An exposed β-strand poses a mixed chemical problem: its backbone offers hydrogen bonds, while its side chains place nonpolar and charged groups close together. Here the strand belongs to an SHSP domain-containing protein from the TACK group, and the binder is a nanobody. All structures and outcomes described are computational predictions, and none has been measured.

Target sequence: MVDQIKLSMDIPGVEKKNLELKVSEKTVIVRASAVIGKRNVHYYRRIDLPVEIDPDSVKARLTAGVLEITARIKPRGFREVTVE

Starting nanobody: QVQLVESGGGLVQAGGSLRLSCAASGSIFRRSDMGWYRQAPGKQRELVAVISVGGRKTYADSVEGRSTISSDNAKNTVYLQLSSLKPEDTAVYYCNADLILRGPPKIEVDYWGQGTQVTVSS

In silico complex, binder last:
Amino acid sequence: MVDQIKLSMDIPGVEKKNLELKVSEKTVIVRASAVIGKRNVHYYRRIDLPVEIDPDSVKARLTAGVLEITARIKPRGFREVTVE
Amino acid sequence: QVQLVESGGGLVQAGGSLRLSCAASGSIFRRSDMGWYRQAPGKQRELVAVISVGGRKTYADSVEGRSTISSDNAKNTVYLQLSSLKPEDTAVYYCNADLILRGPPKIEVDYWGQGTQVTVSS
Repeated sequence: MVDQIKLSMDIPGVEKKNLELKVSEKTVIVRASAVIGKRNVHYYRRIDLPVEIDPDSVKARLTAGVLEITARIKPRGFREVTVE
Repeated sequence: QVQLVESGGGLVQAGGSLRLSCAASGSIFRRSDMGWYRQAPGKQRELVAVISVGGRKTYADSVEGRSTISSDNAKNTVYLQLSSLKPEDTAVYYCNADLILRGPPKIEVDYWGQGTQVTVSS
């Protein structure tokens, strides 16, 4: 079992080619666009995560206008510090 | 990170009982649905029981009437009492903390313990 975070958001009308997803350990940025009817619709979201994630583990799926993003939660550990 | 530590597993005869414990960090315990899942070799993970933040309890059909989930909020601990154990209850039992932050966006954070083995001999 692996600790995970999952985000879900509605972005109706967006095709994958018009979706940009950027991630860091603490932040997800979603930029997207769609044409709905005769209107251009633009989506921008900056999401501050409640936990740190491993950015290399991020997976995203867009299905029926719902964007799902999953990531592994970064293990929190102690590190040794050299005393000078 | 959040640590979920299971204990109480072991070898037991059919018809016996066990109590599983899961200790969690206090920062997550009070805000999470706490639950037990199990996985037998070669099978998919299945729900056993969940106690929600509000105290509602849900049991899988396979253990209903033979299990009780409970919590001790002072100890940040959830318990699963299993009774009338059968060989088919043999599995690794995992504690889960499921924190849901309502959106938008909806954010779900799942934490898992390392598991405790339950083996029921006939």

Numbering is sequential along each chain, not by an antibody scheme. In the starting complex, CDR3 residues K106, E108 and D110 pair backbone to backbone with target S8, K6 and Q4, while the binder's P105, I107, V109 and Y111 make side-chain contacts. Each mutant is built on, and compared with, the best design so far, called the incumbent. All replacements are in the binder.

P105V leaves predicted affinity essentially unchanged. The proline rests against target M9 and I47; valine keeps these contacts and adds target L7 and R45, while binder I107 loses L7. Either compact nonpolar residue appears to suit this patch, and proline stays.

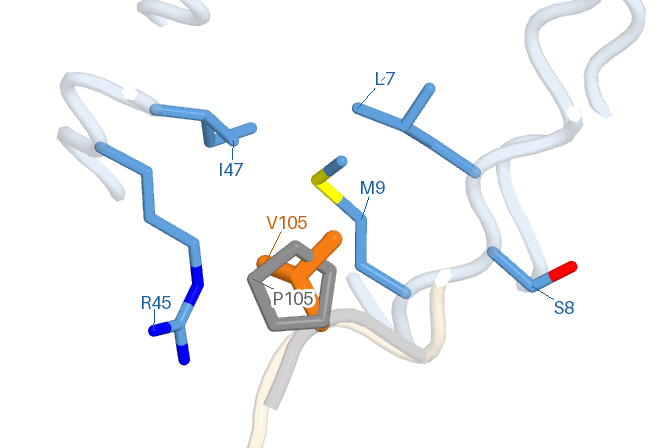
P105V beside target L7, M9, R45 and I47, with the old side chain in gray, the new one in orange and target residues in blue. Only one of the repeated predictions is pictured each time, with dashes for its possible hydrogen bonds; only those that persist from model to model count as bonds in the text.

P105G is predicted to weaken binding. Glycine only grazes target L7, S8 and M9 and gives up I47. Since valine is tolerated, the likely cost is the missing nonpolar side chain rather than the ring itself.

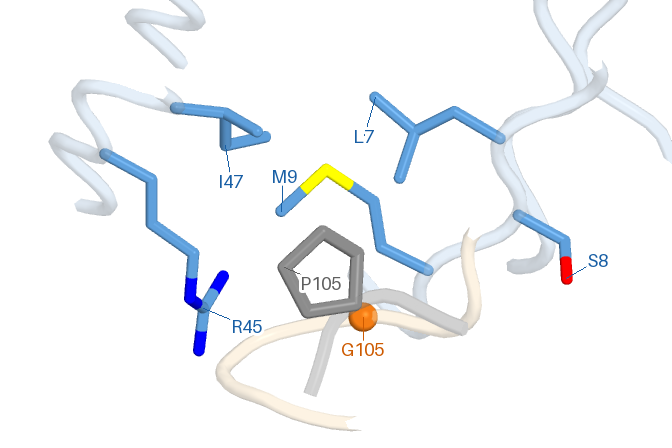
P105G with target L7, S8, M9, R45 and I47.

For P104R+K106I, the predicted effect is positive, and this mutant becomes the incumbent. Position 104 retains its backbone hydrogen bond to target R45, and 106 its pairing with target S8. Contact with target L7 passes from binder I107 to P105. Isoleucine's preference for extended backbone may help, but neither replacement can be credited separately.

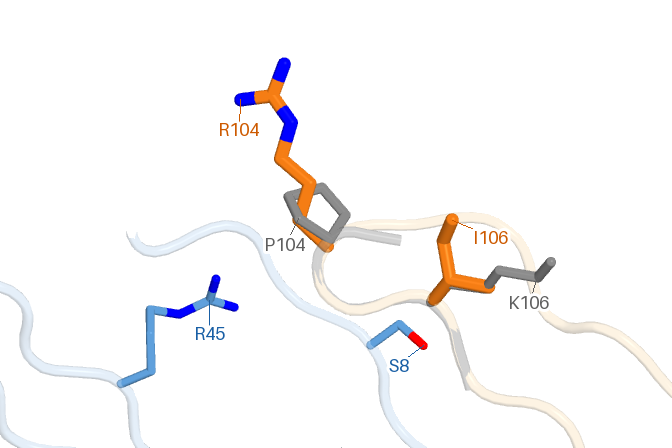
P104R+K106I with target S8 and R45.

I107G is predicted to impair binding severely. The isoleucine lies against target I5 and P50, and with glycine no reliable complex is obtained. Lost nonpolar burial and a more flexible backbone are both plausible causes.

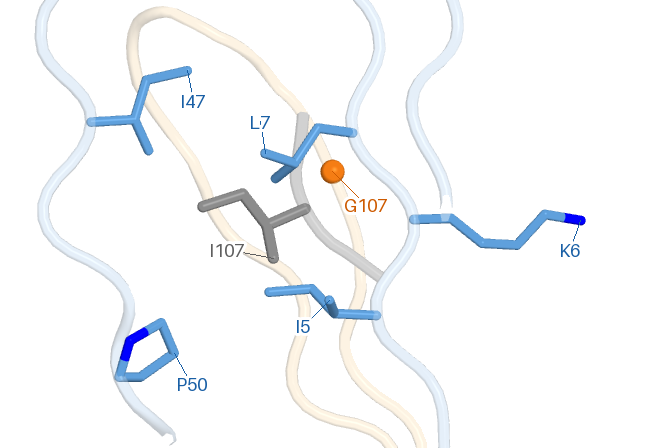
I107G with target I5, K6, L7, I47 and P50.

With Y111N, predicted affinity is much lower. Tyrosine packs against target D3, whereas the asparagine mutant cannot be placed with confidence. A small amide probably cannot substitute for the ring's broad surface.

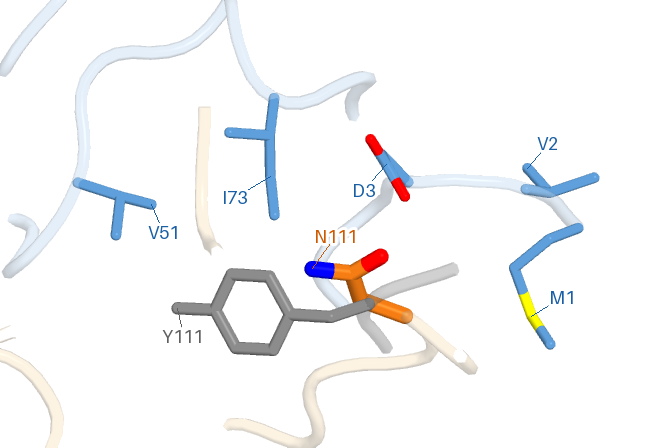
Y111N with target M1, V2, D3, V51 and I73.

V109R has a strongly negative predicted effect. Arginine keeps valine's contact with target I5, reaches I73 and forms a salt bridge with D3. The ion pair may fail to repay the cost of placing a long, charged side chain among nonpolar residues.

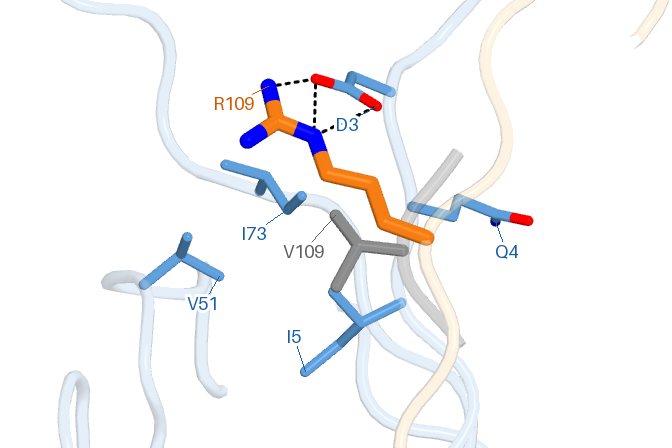
V109R with target D3, Q4, I5, V51 and I73.

R104D+V109S is predicted to weaken binding. Aspartate exchanges the backbone hydrogen bond to target R45 for a salt bridge, while serine, unlike valine, makes only glancing contact with target I5. Binder Y111 gains target I73, and binder L101 loses target P50. Poorer packing at 109 could be responsible, although the replacements are not separated.

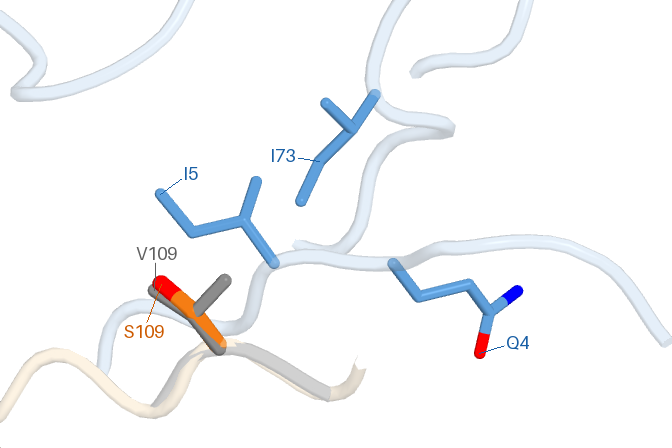
The V109S replacement with target Q4, I5 and I73.

For I107L, predicted affinity is far lower. Leucine keeps target P50 but contacts L7 in place of I5, and binder R104 loses its hydrogen bond to target R45. Because the two side chains are isomers, shape seems to matter here, perhaps through isoleucine's branching next to the backbone.

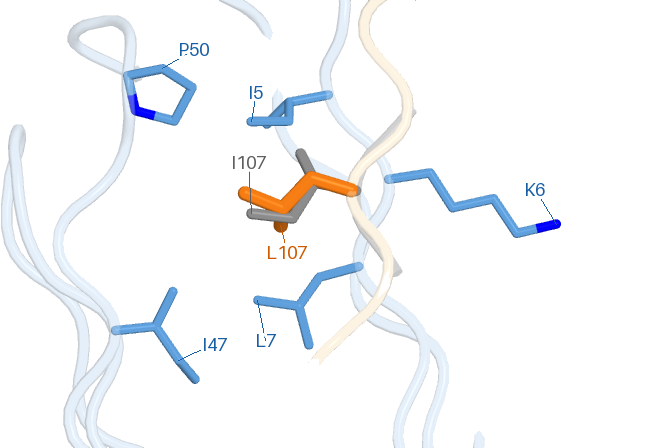
I107L with target I5, K6, L7, I47 and P50.

V109I is predicted to improve binding and is carried forward. Both residues pack against target I5, so no new partner explains the gain. The extra carbon may fill the nonpolar space more completely while preserving the β-branching that suits a strand.

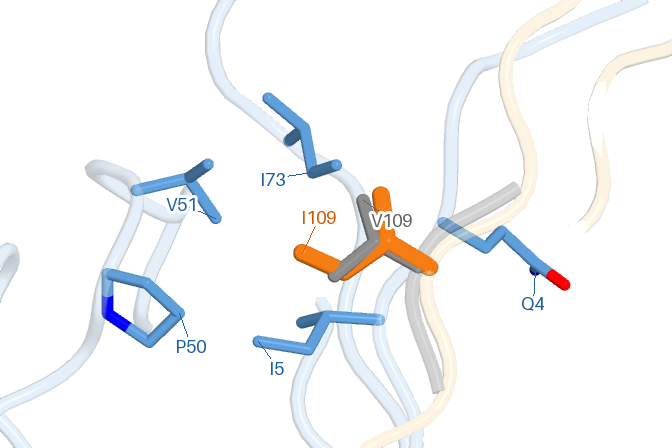
V109I with target Q4, I5, P50, V51 and I73.

The predicted effect of R30S is neutral. Neither arginine nor serine at this CDR1 position makes persistent contact with the target, and the incumbent is retained.

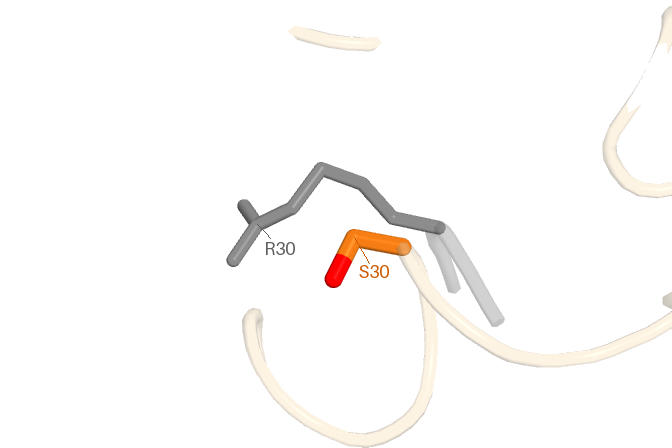
R30S, with no target residue near enough to be drawn.

E108G is predicted to weaken binding greatly. The binder shifts, and the backbone at 108 pairs with target S8 instead of K6. Binder P105 loses target L7, and binder I107 loses target P50. Glycine's flexibility may let the strand slip out of register, even at a position that binds through its backbone.

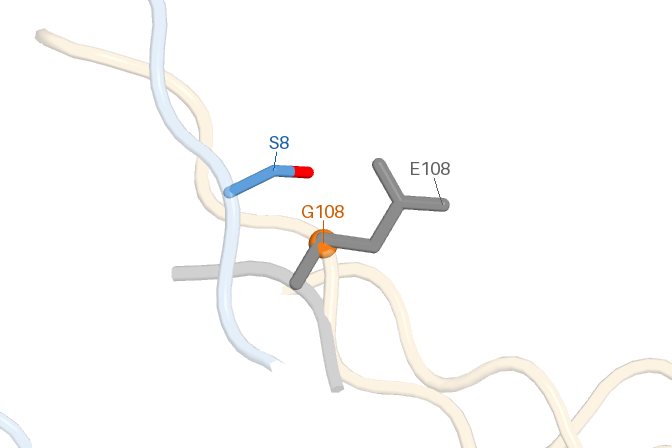
E108G with target S8, the old binder laid onto the new pose.

For I107S+Y111P, the predicted effect is strongly negative. The side chains that cover target I5, P50 and D3 are removed, and no dependable binding geometry emerges. Serine is small and polar, and proline lacks a backbone hydrogen-bond donor, so either could contribute.

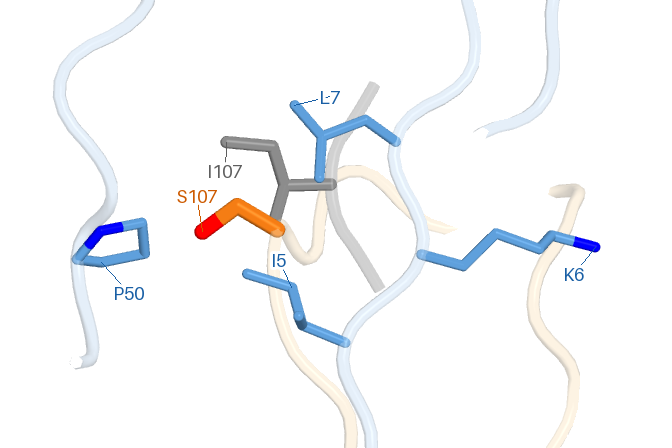
The I107S replacement with target I5, K6, L7 and P50, the mutant laid onto the earlier design's pose.

With I106L+Y111N, predicted affinity is much lower. The incumbent's contacts with target S8 and D3 give way to an uncertain placement. Y111N alone has a similar effect, so little can be concluded about leucine at 106.

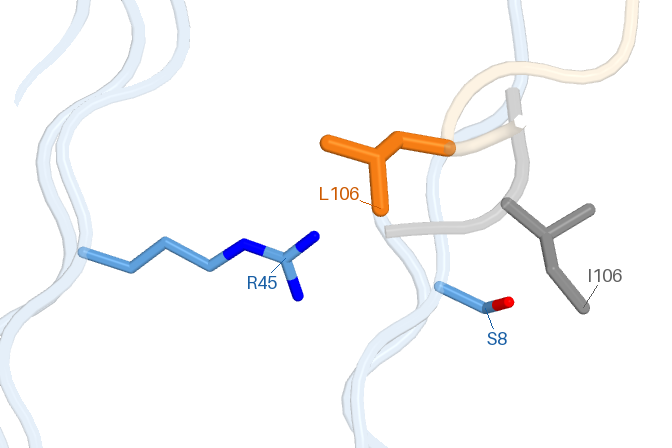
The I106L replacement with target S8 and R45.

P105V+D110G is predicted to impair binding. Valine retains proline's contacts with target L7, M9 and I47, and glycine still pairs with target Q4, so the contacts do not explain the loss. As P105V is neutral in the starting design, added flexibility at 110 is the likelier cause.

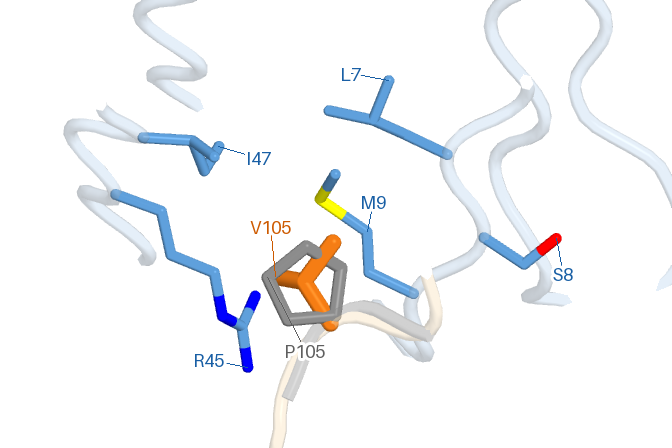
The P105V replacement with target L7, S8, M9, R45 and I47.

I109Y has a large negative predicted effect. Tyrosine keeps target I5 and extends to P50 and V51, but binder I107 loses P50. The ring appears too bulky, gaining its contacts at its neighbor's expense.

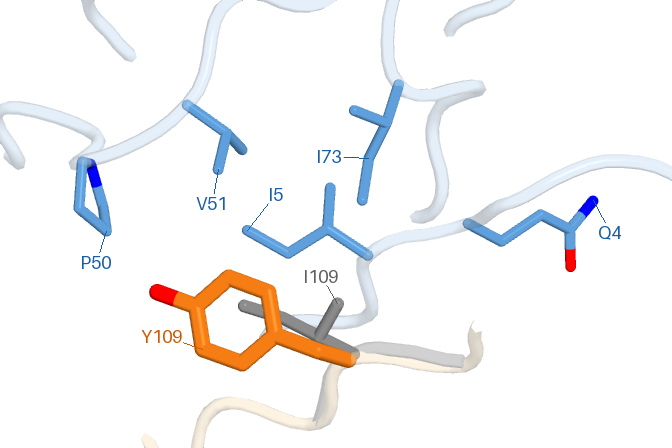
I109Y with target Q4, I5, P50, V51 and I73.

D110N is predicted to strengthen binding and joins the incumbent. Backbone pairing with target Q4 is unchanged. Removing a negative charge near target D3 might ease repulsion, although the contacts themselves show no cause.

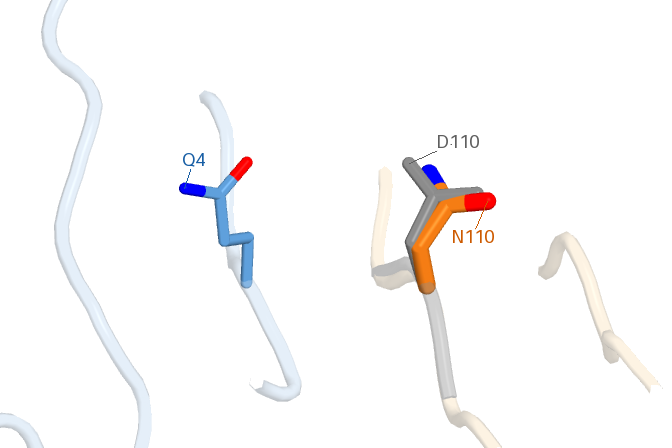
D110N with target Q4.

With I109V, predicted affinity is lower. Valine still touches target I5, and binder L101 gains contact with target P50. This reversal supports the preference for isoleucine, now with N110 present, presumably because it fills the site better.

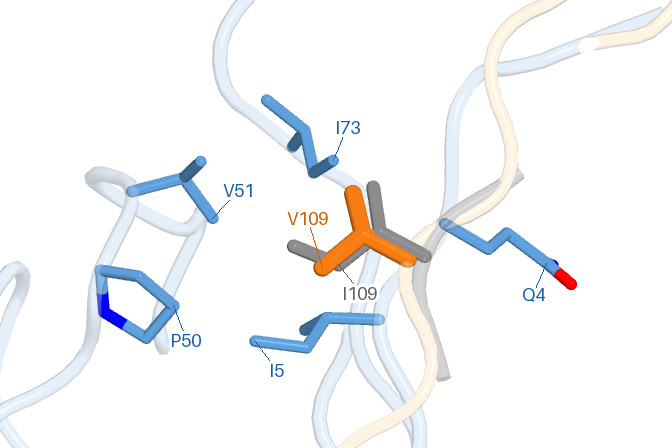
I109V with target Q4, I5, P50, V51 and I73.

Y111M is predicted to impair binding substantially. Methionine keeps target D3 and adds I73, while binder Q1 gains a hydrogen bond to the backbone of target K74 and binder I109 reaches target P50. These additions do not account for the decline. Taken with Y111N, the result suggests that tyrosine's rigid ring is hard to replace.

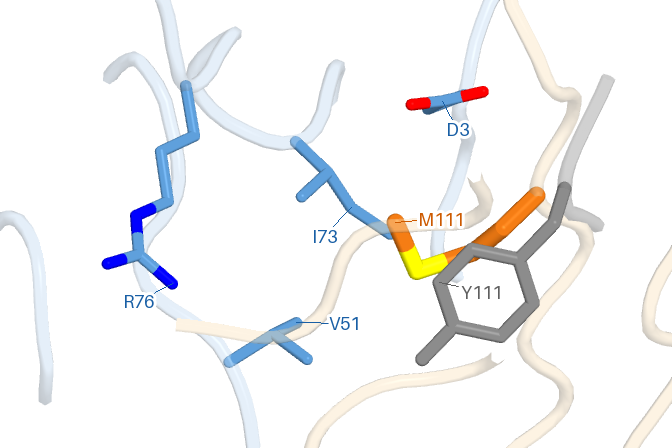
Y111M with target D3, V51, I73 and R76.

The best design overall carries P104R+K106I+V109I+D110N. Its predicted affinity is much higher than that of the starting nanobody, and its interface is modelled with confidence.

Final nanobody: QVQLVESGGGLVQAGGSLRLSCAASGSIFRRSDMGWYRQAPGKQRELVAVISVGGRKTYADSVEGRSTISSDNAKNTVYLQLSSLKPEDTAVYYCNADLILRGRPIIEINYWGQGTQVTVSS

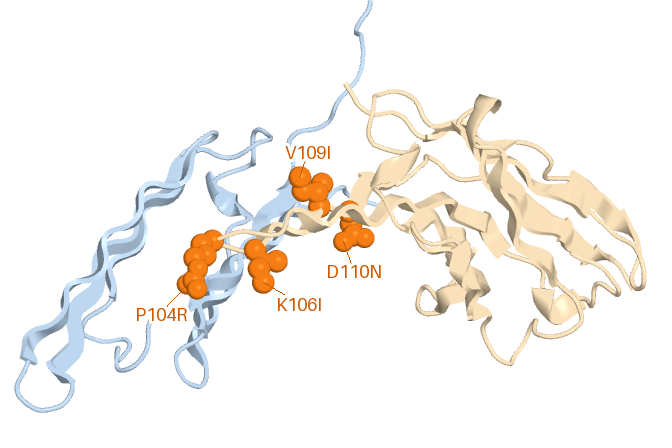
The final complex, with the target in pale blue, the binder in pale orange and the side chains that differ from the start as orange spheres.

For this target, the predictions favor an extended CDR3 whose residues 106, 108 and 110 pair with the backbone of target S8, K6 and Q4. Isoleucine, glutamate and asparagine serve in those positions, with isoleucine at 106 supported only jointly with arginine at 104. The binder's framework residues R45, Y94 and W112 cover target M1, and W112 also makes a backbone hydrogen bond to target D3; these positions remain untested.

Between the pairing residues, the predictions favor closely fitted side chains: proline or valine at 105 against target L7, M9 and I47, isoleucine at 107 against target I5 and P50, isoleucine at 109 against target I5, and tyrosine at 111 against target D3. They disfavor glycine along this strand, leucine at 107, arginine or tyrosine at 109, and asparagine or methionine at 111. An added salt bridge or a wider set of contacts does not by itself raise predicted affinity; shape and strand register appear to count for more.